# Designing a minibinder for a HigA antidote protein

The target is an addiction module antidote protein of the HigA family, from Betaproteobacteria.

Target sequence: MMTIVRAGFGPRIFLPVVRGPARAPRHPGRFLETRFMRPAGISQDALARALGVSRRRVNELTRGRRAFTPDTAVRLGIFFGTDPLLWMHLQAAWDTHIAWRSLCGTADG

Starting binder: MSEKEERYEKEEEELAKEALELNAKMRKDYAELRKQGKLSPELTDEILKFMQDFMNKIVIALADGDPEKGIKEVKKLNKAAKKYIKKLEKELQ

The two are predicted to dock like this:
């Protein structure tokens, strides 16, 4: 039995990673724009009016300058007829991707 | 971005447009059934569940990390929605 308690994390493990998805996750704002707004012909102004939020807030969401919050997720879920938790999942996937890159390096390109 | 990745993006956008049009059609048919007084509580629950399940699965498929798998799933979902719309429109006759 090996006791490795004093070094904090052990040496960096070279891990044959289970193959990830074929591509990195898309930023949630980019997803909203390219998979919902653009195909439906919905402008930022129109979406802002529909959601009851400022045009600036919509602009920041689609440009990736504002994270999706539970408030945003619920508004989108009501408008598009989706489970609000799906929008939060997209944000979590993105945040996890960013954390992965920060902790494991940018060599993944 | 590779030409293959660009083709996936374009196909995903086209399929997403179709999915959103199908959802809008189901919402319209639902509203018309309601206006005509043809909705039982059971039929109402069925239609609303189908539409929400459809849109949820569309989001999941379009966010799939494997674009070929996601595209295949959206095509399947859109085909099922087209069939369901025909059923709704028979109720409107």
């Amino acid at each position: 039995m090996m006791t490795i308690v004093r070094a904090g994390f052990g040496p960096r493990i070279f891990l044959p990673v289970v193959r990830g998805p074929a591509r990195a996750p898309r930023h949630p704002g980019r997803f909203l724009e390219t998979r919902f707004m653009r195909p439906a012909g919905i402008s930022q102004d129109a979406l802002a009016r529909a959601l009851g939020v400022s045009r600036r807030r919509v602009n920041e969401l689609t440009r990736g300058r504002r994270a999706f919050t539970p408030d945003t997720a619920v508004r989108l879920g009501i408008f598009f007829g989706t489970d609000p938790l799906l929008w939060m999942h997209l944000q979590a996937a993105w945040d996890t991707h960013i954390a992965w890159r920060s902790l494991c390096g940018t060599a993944d390109g | 971005m590779s030409e293959k990745e660009e083709r996936y993006e374009k196909e995903e956008e086209e399929l997403a447009k179709e999915a959103l049009e199908l959802n809008a059609k189901m919402r319209k048919d639902y509203a018309e059934l309601r206006k005509q007084g043809k909705l039982s509580p059971e039929l109402t629950d069925e239609i609303l569940k189908f539409m929400q399940d459809f849109m949820n699965k569309i989001v999941i498929a379009l966010a799939d990390g494997d674009p070929e798998k996601g595209i295949k799933e959206v095509k399947k979902l859109n085909k099922a929605a087209k069939k369901y719309i025909k059923k709704l429109e028979k109720e409107l006759q």

All structures and binding changes here are computed predictions, not measurements.

## Helix 1 and the target's arginines

Q: Round 1 makes two binder swaps, E12D and L62S. Glu12 forms salt bridges with target Arg23, Arg26 and Arg35, and Leu62, in helix 2, rests against target Phe31 and Arg35. Is the pair affinity-enhancing, affinity-reducing or affinity-neutral?

A: Strongly affinity-reducing, as predicted against the starting design, which remains the baseline until a variant beats it. No reliable complex emerges. Shortening the acid or losing the hydrophobic leucine could each be responsible.

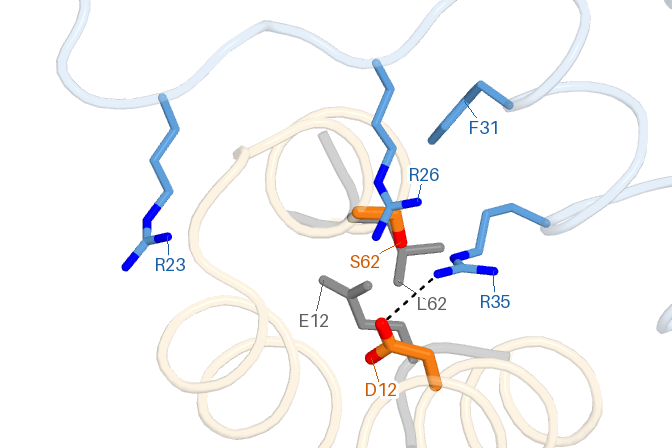
E12D and L62S near target Arg23, Arg26, Phe31 and Arg35, with old side chains gray, new ones orange and target residues blue. Only one of the repeated predictions is pictured each time, with dashes for its possible hydrogen bonds; the text counts only contacts that most of the models share.

Q: Binder Ala16 sits against target Arg35. Does A16D make a better or a worse binder?

A: A much worse one in the prediction, with no dependable placement. Although an acid beside arginine looks attractive, this spot may be too snug for a larger, charged group.

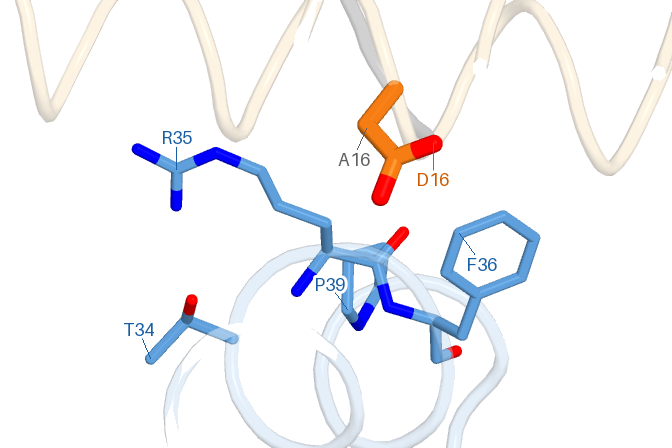
A16D, overlaid on the baseline pose, with target Thr34, Arg35, Phe36 and Pro39.

## Helix 2 and the loop beyond

Q: Binder Asn56 hydrogen-bonds to the backbone of target Asp83 and packs against Asp83 and Leu86. Is N56K a gain-of-affinity swap?

A: No, predicted affinity falls sharply. Lysine keeps only the Leu86 contact, and two salt bridges to target Arg23 also disappear. The short amide probably fits the backbone in a way that a long lysine cannot.

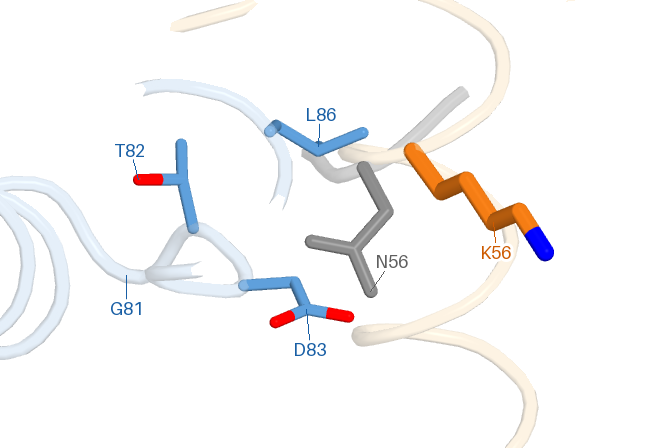
N56K beside target Thr82, Asp83 and Leu86.

Q: Binder Met55 touches target Phe36 and Thr82, and binder Ala63 touches target Phe31. Do M55L and A63L together hold the target more firmly?

A: No, far less firmly in the model. Leu55 keeps only Thr82, while Leu63 meets target His89 and Leu90 instead of Phe31. Binder Gly65 loses its backbone hydrogen bonds to target Ala22 and Arg23, suggesting a displaced loop, though either swap could contribute.

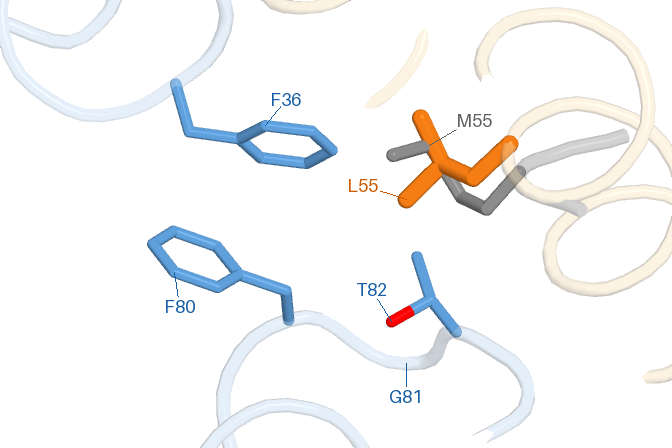
M55L among target Phe36, Phe80, Gly81 and Thr82.

Q: Round 5 combines M55A, at that same methionine, with D66F, at a loop aspartate that only grazes target Ala22. How would you categorise the pair?

A: Affinity-reducing, by prediction. Ala55 hardly reaches the target, and binder Phe66 settles against target Pro21. That new contact may not repay the lost methionine packing and two lost helix 1 salt bridges.

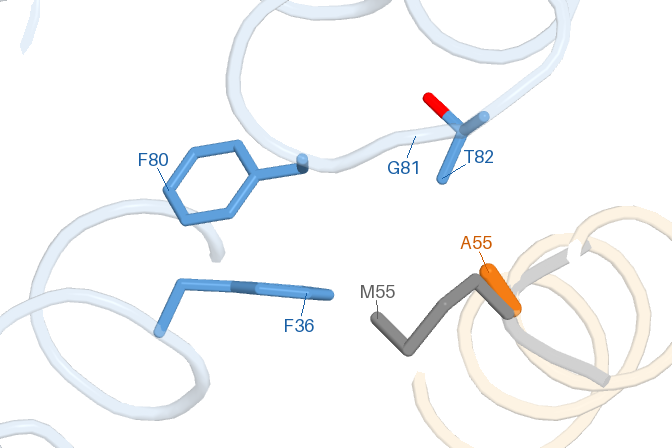
M55A among target Phe36, Phe80, Gly81 and Thr82.

Q: A63M alone replaces the alanine facing target Phe31. Is this a better or a worse binder?

A: A worse one, computationally. Like leucine, methionine lies against target His89 and Leu90, and the backbone bond from binder Gly65 to target Arg23 goes. Both results suggest little room beside Phe31.

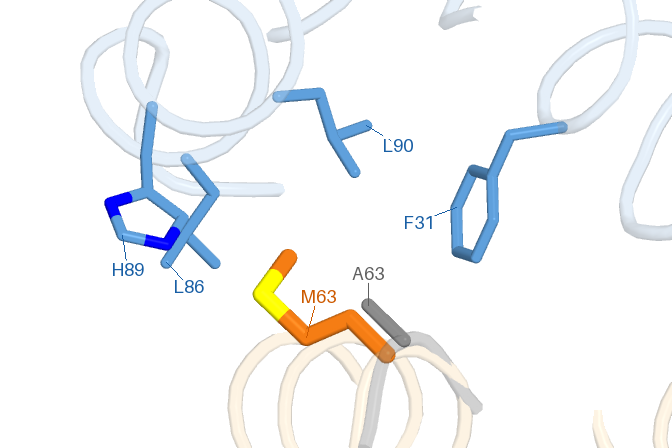
A63M with target Phe31, Leu86, His89 and Leu90.

Q: Binder Pro67, at the start of helix 3, leans on target Arg23. Does P67L gain affinity?

A: No, predicted affinity is about unchanged, and the baseline stays. Leu67 merely brushes target Arg26. Binder Leu62 gains contacts while helix 1 loses some, and these changes may cancel.

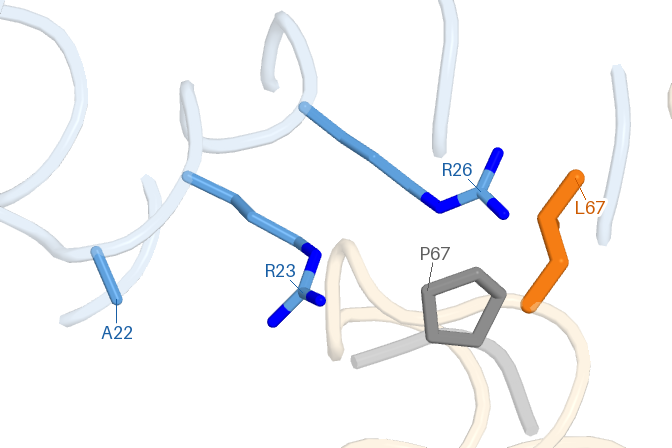
P67L near target Ala22, Arg23 and Arg26.

## The charged and hydrophobic patches

Q: Binder Glu9 pairs with target Arg23, Arg26 and Arg35, while binder Val59 nestles among target Phe31, Phe36 and Leu86. Do E9Q and V59A give a firmer hold than the baseline?

A: No, the predicted hold is much weaker. Neutral Gln9 makes no lasting contact, and Ala59 no longer reaches Phe31. Both charge pairing and hydrophobic burial are reduced, so the blame cannot be divided.

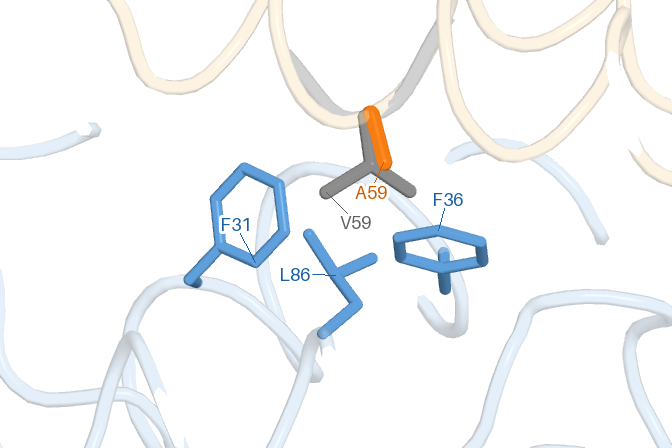
V59A with target Phe31, Phe36 and Leu86, the old binder overlaid on the new pose.

Q: E12K changes an acid that bridges those three arginines, and A16S changes the alanine against target Arg35. In which category does this pair fall?

A: Affinity-reducing, the model says. Lys12 puts a positive charge beside Arg35, and binder Gly65 loses its backbone-to-backbone bonds. Repulsion is a plausible cause, though Ser16, which touches target Arg35 and Pro39, may share the cost.

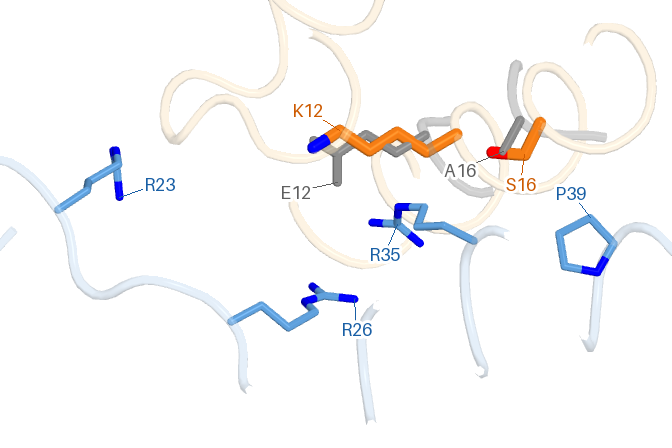
E12K and A16S with target Arg23, Arg26, Arg35 and Pro39.

Q: Round 10 pairs E9Q, at the arginine-binding glutamate, with L20F, at a leucine touching target Phe36 and Ala40. Better binder or worse?

A: Worse, as predicted. Binder Phe20 adds contacts with target Pro39 and Phe80, but Gln9 forms no salt bridges. The missing charge may outweigh the added packing, although phenylalanine is never tested alone.

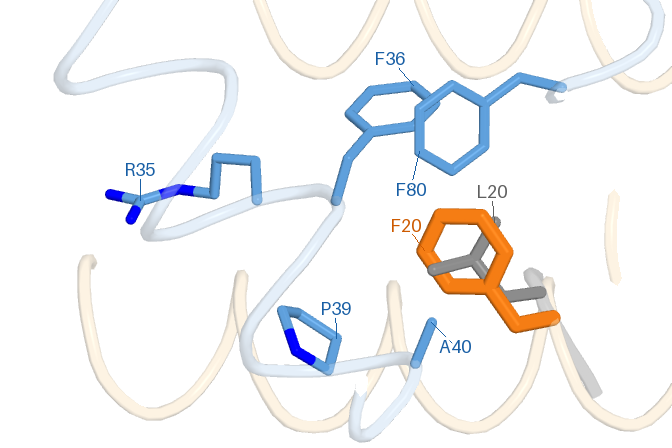
L20F with target Arg35, Phe36, Pro39, Ala40 and Phe80.

Q: E9D shortens that same glutamate, and Q52G removes a helix 2 side chain that skims target Gly81, Thr82 and Asp83. Is this a gain-of-affinity pair?

A: Yes, predicted affinity improves, and both swaps enter the baseline. Asp9 keeps the bridges to Arg26 and Arg35, while target Arg23 now hydrogen-bonds to the backbone of binder Asp64. Gly52 only grazes Gly81. The shorter acid may free Arg23 for the loop, but neither swap is isolated.

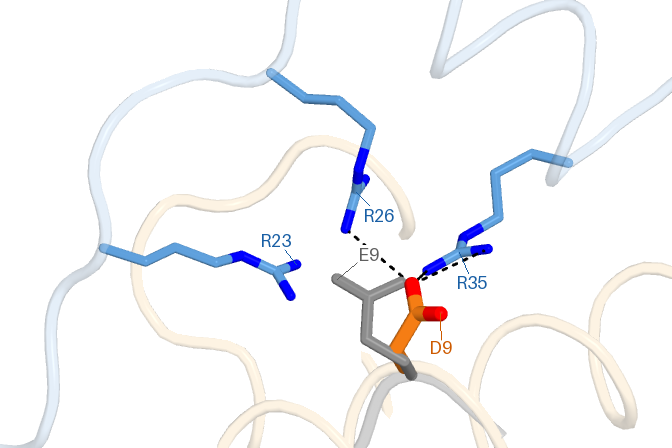
E9D facing target Arg23, Arg26 and Arg35.

## Along helix 2 to the loop

Q: Binder Ile58 has no consistent contact with the target. Does I58L leave the target more firmly bound?

A: Yes, more firmly in the prediction, so Leu58 joins the baseline. It reaches target Phe36, as binder Leu62 now does, while binder Met55 moves from Phe36 to target Phe80. Leucine branches farther from the backbone than isoleucine, which probably suits this aromatic patch.

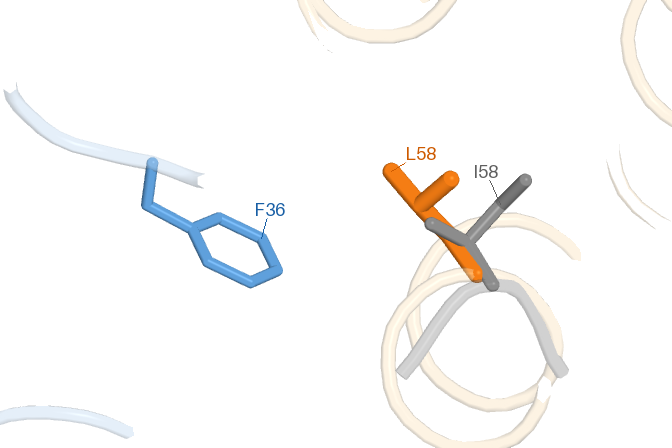
I58L beside target Phe36.

Q: Binder Glu14 makes no stable target contact, and the backbone of binder Gly65 bonds to that of target Arg23. How would you categorise E14K with G65A?

A: Affinity-neutral in the model, and neither is kept. Lys14 also stays clear of the target, and Ala65 preserves the bond, which needs no side chain.

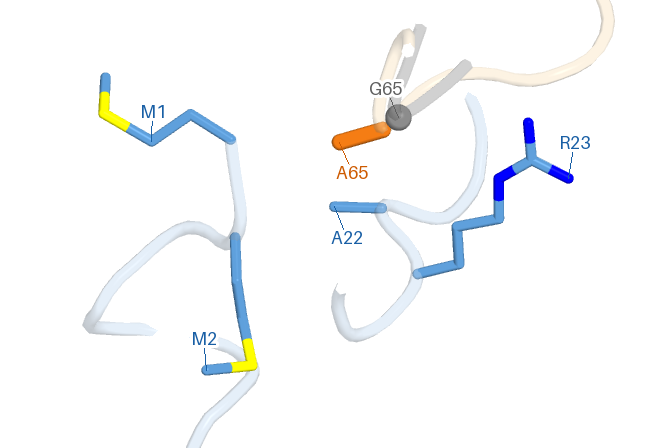
G65A near target Ala22 and Arg23.

Q: Binder Asn56 still bonds to the backbone of target Asp83 and touches target Leu86. Does N56F make a better or a worse binder?

A: A far worse one, by prediction. The ring touches Leu86 but cannot supply the hydrogen bond, and binder Met55 and Leu62 lose their recently gained contacts. As with lysine, the lost bond and extra bulk are likely causes.

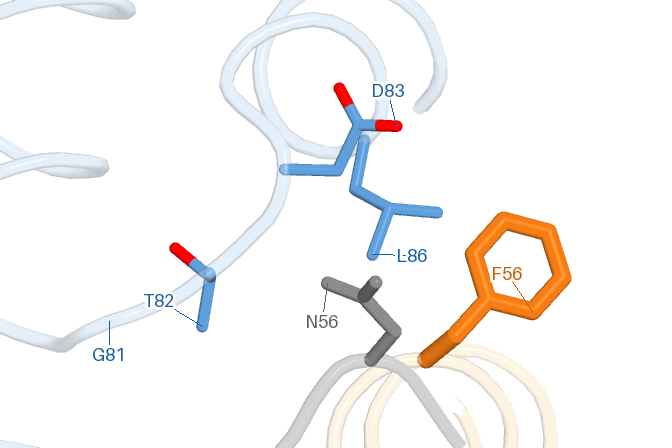
N56F beside target Thr82, Asp83 and Leu86.

## Helix 1 beside target Arg35 and Pro39

Q: In the current baseline, binder Ala16 rests on target Pro39. Is A16L a gain-of-affinity swap?

A: No, it greatly reduces predicted affinity. Leucine touches both Arg35 and Pro39, so the contacts alone do not explain the drop. Crowding would fit the aspartate result too.

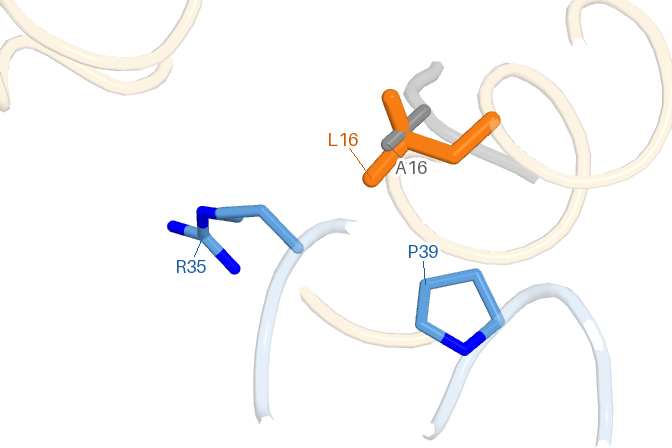
A16L against target Arg35 and Pro39.

Q: A16F replaces the alanine on target Pro39, and N56H replaces the asparagine bonded to target Asp83. Is the target held more firmly?

A: No, far less firmly as modelled, and the complex has no trustworthy arrangement. Both positions have already fared badly with larger residues, so either ring could be responsible.

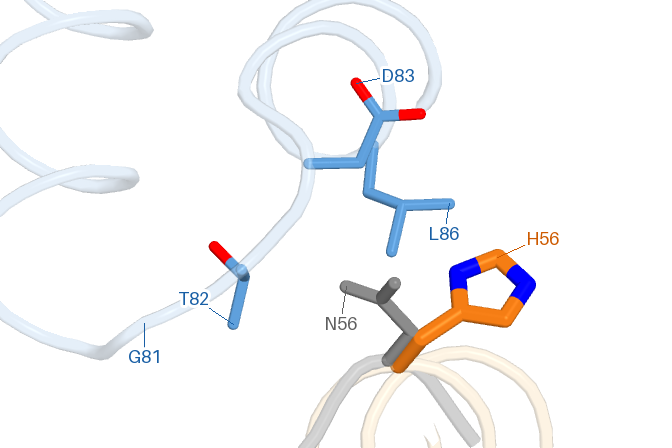
N56H, overlaid on the baseline pose, with target Thr82, Asp83 and Leu86.

Q: D9E lengthens the acid paired with target Arg26 and Arg35, and A16S alters the alanine on target Pro39. Enhancing, reducing or neutral?

A: Affinity-reducing in the prediction, so the baseline stands. Glu9 regains target Arg23, which loses its bond to binder Asp64, and Ser16 still touches Pro39. This fits the idea that Arg23 serves better at the loop, but serine's polarity could also be the cost.

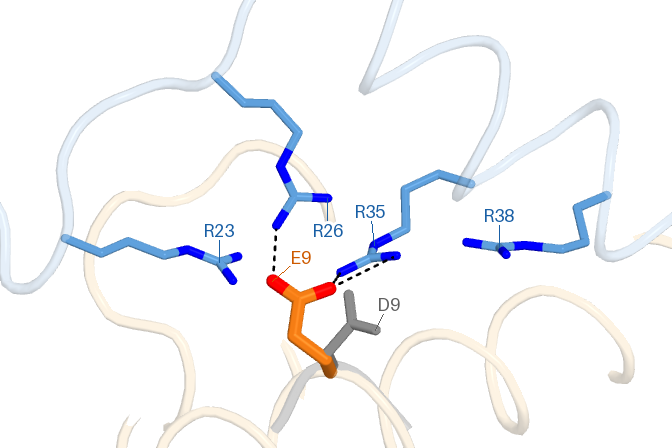
D9E with target Arg23, Arg26, Arg35 and Arg38.

## What this target wants

The best design comes from round 12 and carries E9D, Q52G and I58L. It is predicted to bind far better than the start, with a confidently modelled interface.

Final binder: MSEKEERYDKEEEELAKEALELNAKMRKDYAELRKQGKLSPELTDEILKFMGDFMNKLVIALADGDPEKGIKEVKKLNKAAKKYIKKLEKELQ

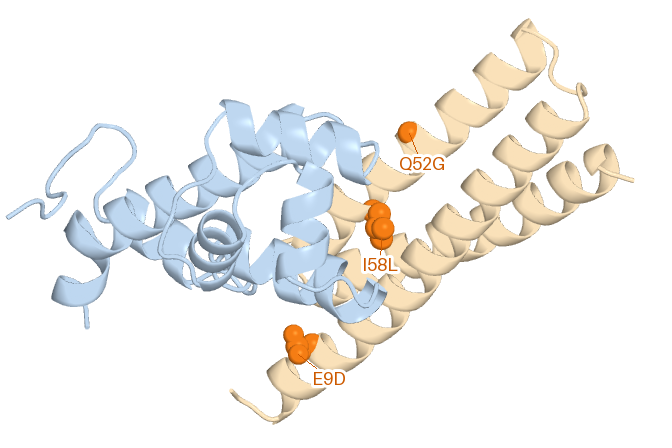
The final complex, with the target pale blue, the binder pale orange and side chains that differ from the start as orange spheres.

The predictions favor acids on helix 1 facing the target's arginines: Asp9 for Arg26 and Arg35, Glu12 for Arg23 and Arg35, and the untested Glu13 for Arg38. Variants with a neutral residue at 9 or a positive one at 12 fare worse, though always alongside another swap.

They also favor a hydrophobic face of binder Leu20, Met55, Leu58, Val59 and Leu62 over target Phe31, Phe36, Phe80 and Leu86. Leu58 is the only gain traced to a single swap. Variants that shrink residues on this face lose ground, again in paired swaps.

Finally, the predictions favor keeping binder Asn56 for its bond to the target's Asp83 backbone, and keeping the backbone of binder residues 64 and 65 within reach of target Arg23. Binder positions 16 and 63 do best as alanine. Avoid bulk at 16, 56 and 63, even where a larger side chain offers new contacts.